# Reviewing a minibinder against a DUF6751 family protein

A methionine at the very start of the target chain marks one edge of this site, which continues across strands bearing both aromatic and acidic side chains. The target is a DUF6751 family protein from Eubacteriales, possibly a single domain of it.

Target sequence: MMLPHTITLWNRADDETYTRVVIDGVLWEESRGVQLRKNGVSADNGIFVTIPFESTPGSFVVRPQDFMAKGNISLEPKTAKDLLAVGAVIVSAADKFDFGSLPHWEVTGK

Starting binder, 90 residues: MEEFLEKAAKAPFSEHRPFRHEFIRAAEEVKAGRPSSKLAREIAAIFASEEAVERELAELRERGRKENPSGYFYAYAFEKTYEDIQRAKQ

Predicted starting complex, target first:
Amino acid sequence: MMLPHTITLWNRADDETYTRVVIDGVLWEESRGVQLRKNGVSADNGIFVTIPFESTPGSFVVRPQDFMAKGNISLEPKTAKDLLAVGAVIVSAADKFDFGSLPHWEVTGK
Amino acid sequence: MEEFLEKAAKAPFSEHRPFRHEFIRAAEEVKAGRPSSKLAREIAAIFASEEAVERELAELRERGRKENPSGYFYAYAFEKTYEDIQRAKQ
């Protein structure tokens, strides 16, 4: 069974333009909470996206400073401000697991 | 396997990634034919019966739908591992 969600990713180029990619068959998870730590209470919230390689287009890449949103969002942004206005979140980390039996990306957003 | 899934579902959001990696490692042990961890041995036992596999997949998907979207990840990983093993037997 494919994973149930769709996301829109905006890849950031060196000239700060954005290229929109829609990816089906991913898993978007979102949490709002707190966690007790040695230095007190901290927020335990964030956005975590699992993207199987089989769900990606051929030249797919995702990097920190890209933007993502749940669903198919048709915005063609001129600036990062446009992306924030539609509720897109910035990618803070992207890990590529291109080995083993389950190749996939693990993408974190804030 | 039920114990693992309940523990993973109750974990803080920041700890979901380690649980997923633990499951992937267990699945790799099963594929290698050397299930040494408790989780890997439980998965291997389920894989011995097609009926048990179908029942477990239905339960994992139901967890994803009703409780925690992470259930969909475990269903995906579980199914892909089983399919890989069955394909290797052909």

Every structure and effect on binding described here comes from computation, not experiment. The binder meets the target mainly through helices 2 and 5. Each design adds binder substitutions to the current lead, initially the starting sequence, and is compared with it.

## 1. E28R + K31Y

In helix 2, E28 hydrogen-bonds to the backbone of target S101, and K31 rests against the same serine. The pair of substitutions is predicted to be neutral and is not kept. R28 bonds to the backbone of target F99 and touches F99 and G100, while binder I24 also reaches F99. Y31 has no stable partner, so gains and losses may cancel.

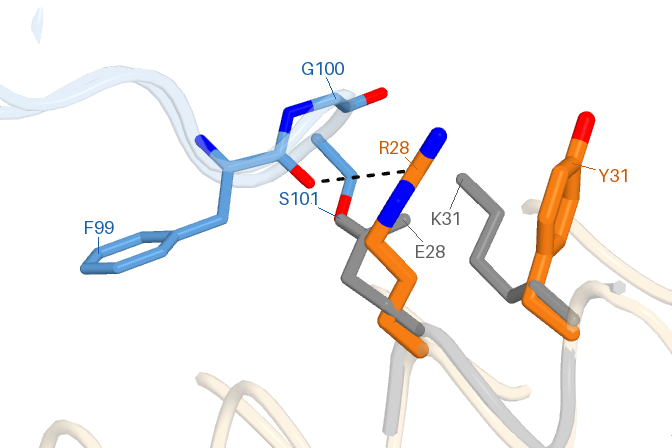
E28R + K31Y beside target F99, G100 and S101, with old side chains gray, new ones orange and target residues blue. Throughout, dashed lines are the polar contacts of just the one model drawn; the text goes by what most predictions agree on, which may be fewer bonds.

## 2. D84E

D84, in helix 5, only grazes target S101. Predicted affinity is essentially unchanged with glutamate, so aspartate stays. The longer side chain settles against S101, but this contact with a small loop residue appears to add little.

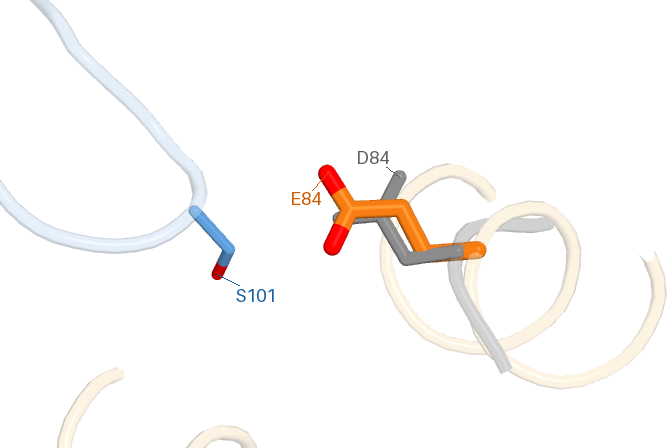
D84E beside target S101.

## 3. P12D

P12 sits in a binder loop against target Q35. The design ranks about level with the current lead and is set aside. D12 finds no lasting partner, and binder F13 loses its contact with target E29 and its backbone bond to D44, suggesting that these interactions are dispensable.

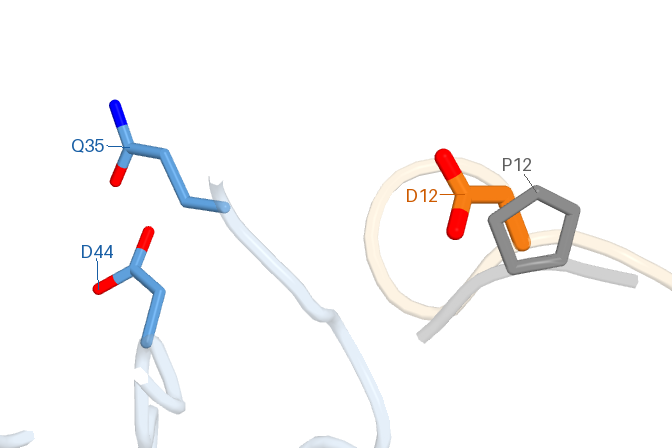
P12D with target Q35 and D44.

## 4. R17N

R17, in helix 2, lies against target F48 and E106 and forms salt bridges with D95 and E106. Asparagine is predicted to be neutral, and arginine remains. The shorter N17 makes no persistent target contact. The bridges may be worth less than they look, since pairing charges means stripping water from them.

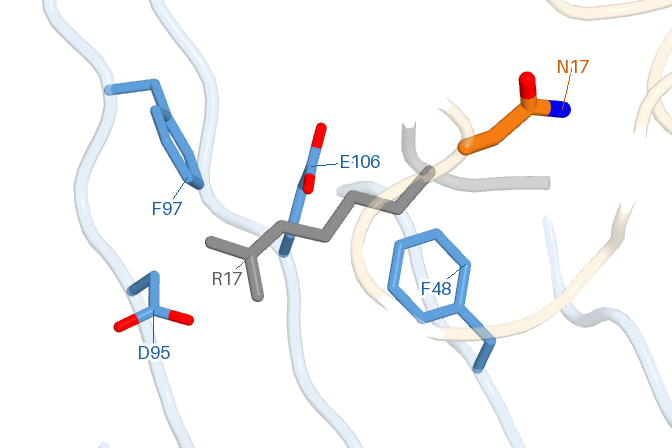
R17N with target F48, D95, F97 and E106.

## 5. F13Y

F13, in helix 2, nestles among target E29, E30, S31, G46, I47 and F48, and its backbone bonds to D44. Tyrosine brings no predicted gain or loss and is not adopted. Y13 keeps only S31 and F48. Binder R17 leaves target F48, while binder K31 gains a hydrogen bond to target S101. A snug fit at position 13 seems unnecessary.

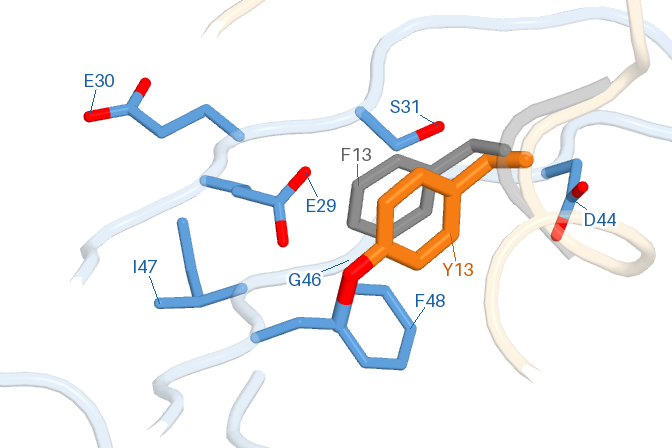
F13Y among target E29, E30, S31, D44, G46, I47 and F48.

## 6. R61F

R61, in helix 4, leans on target M1. With phenylalanine the design ranks about the same, leaving the current lead in place. F61 still touches M1, and binder Y76 now does too. An aromatic ring is a plausible partner for methionine, but nonpolar character alone appears insufficient here.

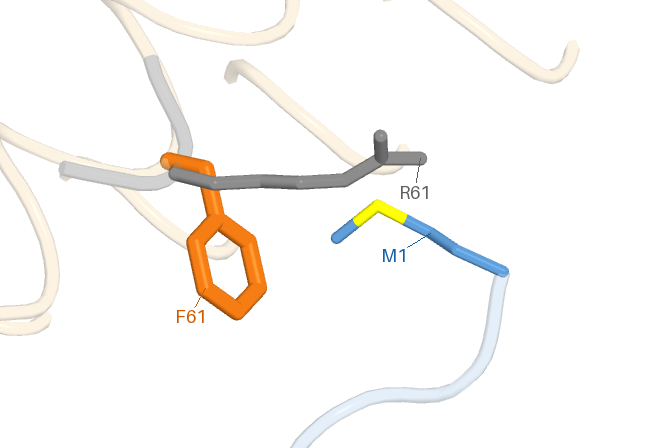
R61F beside target M1.

## 7. F13L

F13 fills the patch around target S31, G46, I47 and F48. Leucine is predicted to be neutral and is not retained. L13 holds most of the patch but loses E30 and the D44 bond. Binder S14 also releases target D44, R17 trades target F48 for F97, and H21 stops packing against target E106. This region apparently tolerates some rearrangement.

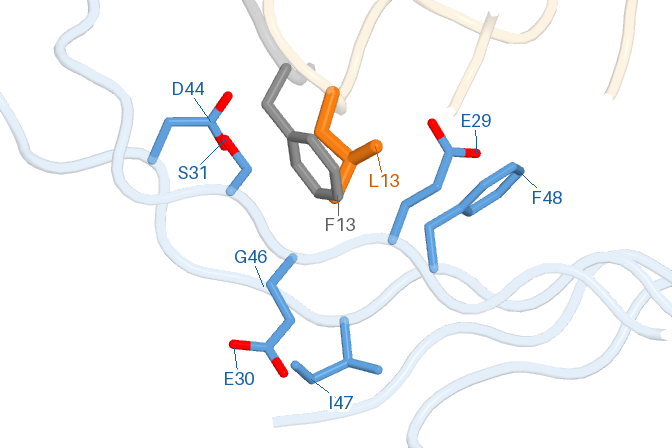
F13L among target E29, E30, S31, D44, G46, I47 and F48.

## 8. P69K

P69, in helix 5, brushes target L27 and E29. Lysine leaves predicted affinity about where it was, so proline stays. K69 lies against E29 without forming a salt bridge, which may be why the opposite charge brings no benefit.

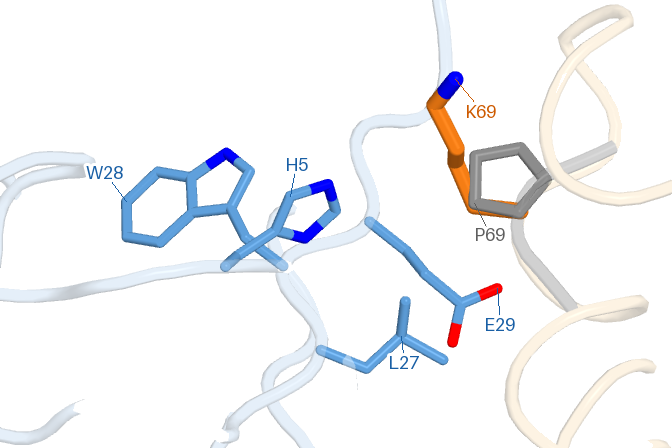
P69K near target H5, L27, W28 and E29.

## 9. R61L

R61 has target M1 as its partner. Leucine is predicted to boost binding, and this design becomes the current lead. L61 touches the same methionine, so the contacts alone do not explain the gain. Since phenylalanine was neutral, a compact aliphatic group may suit this spot better than either a ring or a long, charged side chain.

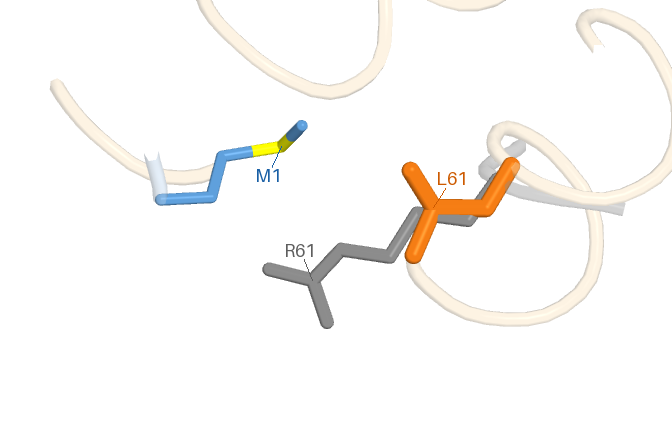
R61L beside target M1.

## 10. R17L + Y76D

R17 pairs with target D95 and E106 and touches F48. Y76, in helix 5, spans target M1, L3, P52 and L102 and hydrogen-bonds to E54. The result is a large predicted loss, and both substitutions are dropped. No reliable binding pose emerges. Y76D is the likelier cause, as it replaces a ring with a negative charge among nonpolar residues and near E54, and R17N was tolerated. Neither substitution is tested alone, however.

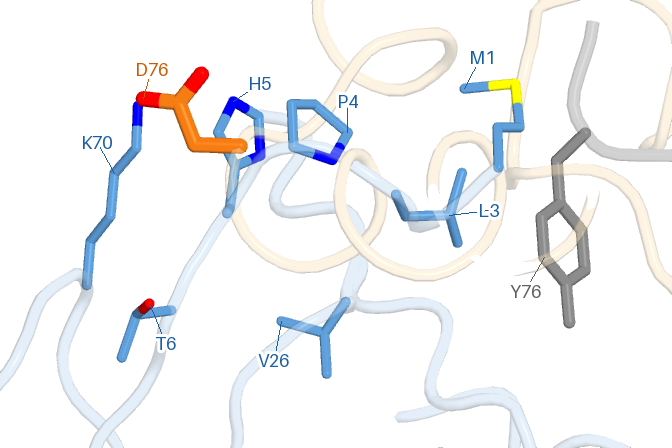
Y76D laid onto the earlier design's pose, near target M1, L3, P4, H5, T6, V26 and K70.

## 11. K31N

K31 rests on target S101. Asparagine is predicted to be neutral and is not carried forward. N31 scarcely reaches the serine, and binder E28 loses its bond to that residue's backbone. As in design 1, contacts with S101 seem to matter little.

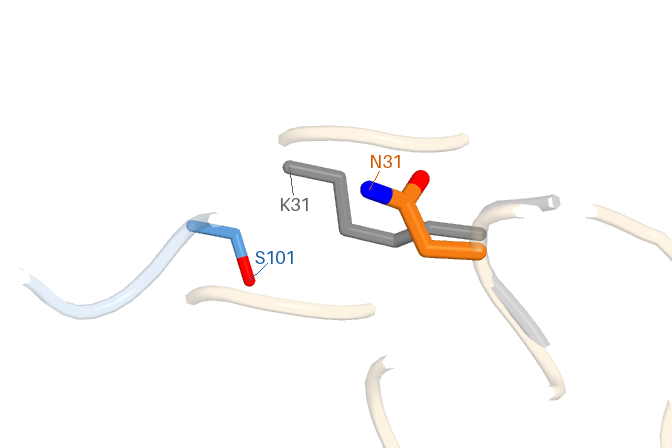
K31N beside target S101.

## 12. A77G + E79D

In helix 5, A77 touches target L102, while E79 lies against target M1 and hydrogen-bonds to its backbone. Predicted affinity is far lower, and the current lead stands. The complex cannot be modelled with confidence. Glycine may loosen the helix and remove a methyl contact, and aspartate may be too short to reach M1. Either or both could be responsible.

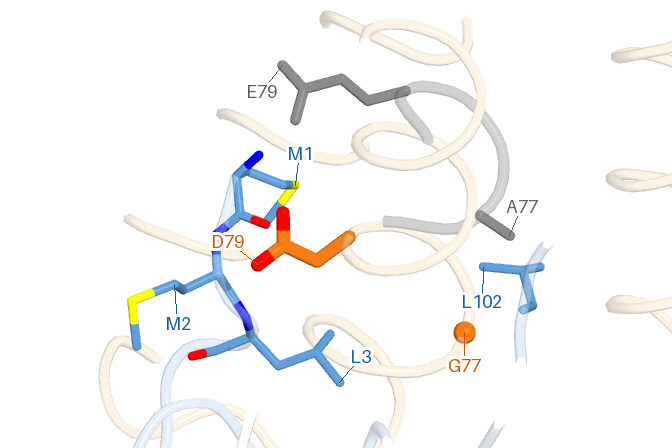
A77G + E79D laid onto the earlier design's pose, with target M1, M2, L3 and L102.

## 13. R17Q + N68S

R17 bridges target D95 and E106 beside F48, and loop residue N68 skims target E29. The design ranks roughly level, and neither substitution is kept. Q17 still lies against F48 and E106 and hydrogen-bonds to the latter. S68 has no consistent contact, and binder I24 picks up target L102. Again, a positive charge at position 17 looks optional.

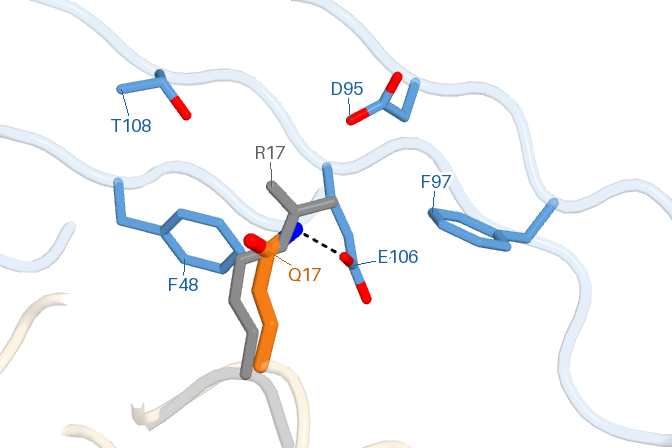
R17Q with target F48, D95, F97, E106 and T108.

## 14. F19L + R20K

In helix 2, F19 has no regular target contact. R20 forms a salt bridge with target E29, lies against F48 and hydrogen-bonds to T50. Together the substitutions give a predicted gain, making this the current lead. K20 keeps E29 and F48 but gives up T50, and L19 stays off the interface. No new contact accounts for the gain. Lysine may fit more easily, or leucine may alter the binder's own packing, but their effects cannot be separated.

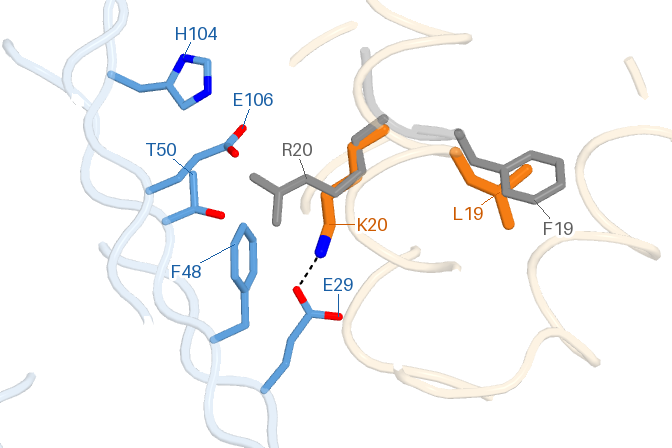
F19L + R20K with target E29, F48, T50, H104 and E106.

## 15. A75D + K80R

In helix 5, A75 touches target M1, while K80 forms a salt bridge with target E54 and rests on L102. The pair is predicted to be strongly deleterious and is discarded. No dependable pose is found. Aspartate would put a charge against methionine's nonpolar side chain, and arginine, though still positive, might crowd L102. The loss cannot be assigned to either alone.

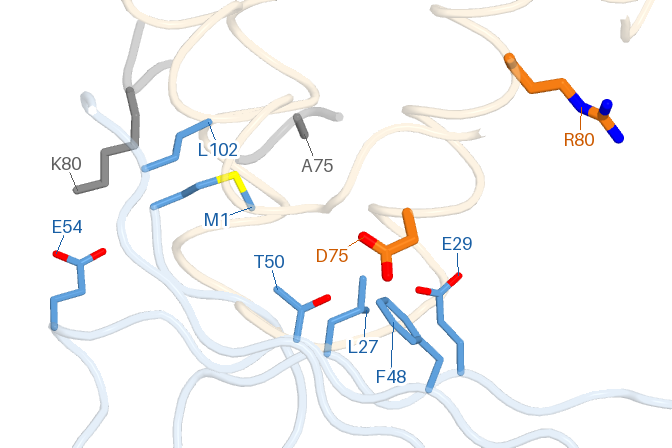
A75D + K80R laid onto the earlier design's pose, with target M1, L27, E29, F48, T50, E54 and L102.

## 16. D84N

D84 makes only glancing contact with target S101. Asparagine is predicted to be neutral, so the current lead is unchanged. N84 hydrogen-bonds to both the backbone and side chain of S101, probably just replacing bonds that water would otherwise supply.

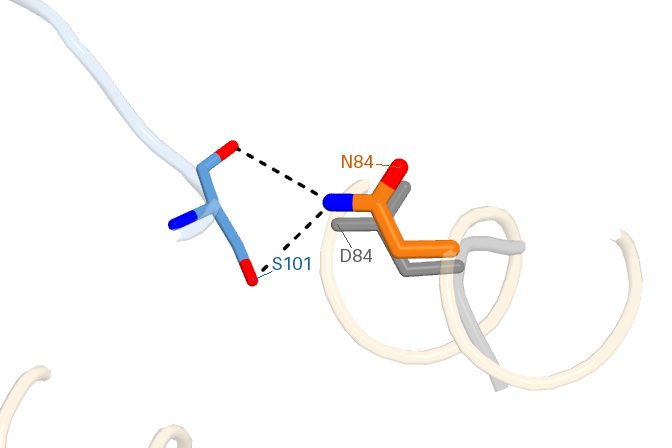
D84N beside target S101.

## The final design and what the target favors

Design 14 is the best overall, carrying F19L + R20K + R61L. It ranks far better than the start, and its interface is predicted with confidence.

Final binder: MEEFLEKAAKAPFSEHRPLKHEFIRAAEEVKAGRPSSKLAREIAAIFASEEAVERELAELLERGRKENPSGYFYAYAFEKTYEDIQRAKQ

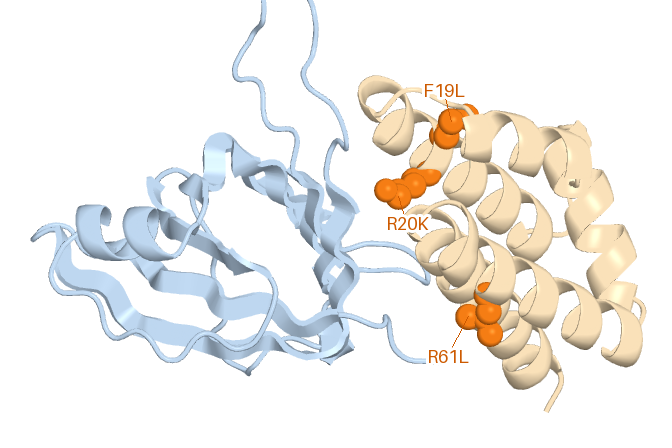
The final complex, with the target pale blue, the binder pale orange and side chains that differ from the start as orange spheres.

The predictions favor close, largely nonpolar packing around target M1, L3, P52 and L102. Leucine is the best residue tried at binder position 61. Helix 5 appears to carry this part of the interface, with alanines at 75 and 77, tyrosine at 76, glutamate at 79 reaching the backbone of target M1, and lysine at 80 pairing with target E54. Every large predicted loss alters this stretch and introduces an aspartate, although always within a pair of substitutions. New short acids at 75, 76 or 79 are therefore best avoided, and glycine at 77 and arginine at 80 deserve caution.

Across the strands, the predictions favor lysine at binder position 20, against target E29 and F48, together with leucine at 19. Binder H21, S70, Y72 and F73 keep their contacts from start to finish, but their importance is untested. Position 13 accepts phenylalanine, tyrosine or leucine, and position 17 tolerates uncharged amides. Extra contacts with the target loop from F99 to S101 bring no predicted benefit.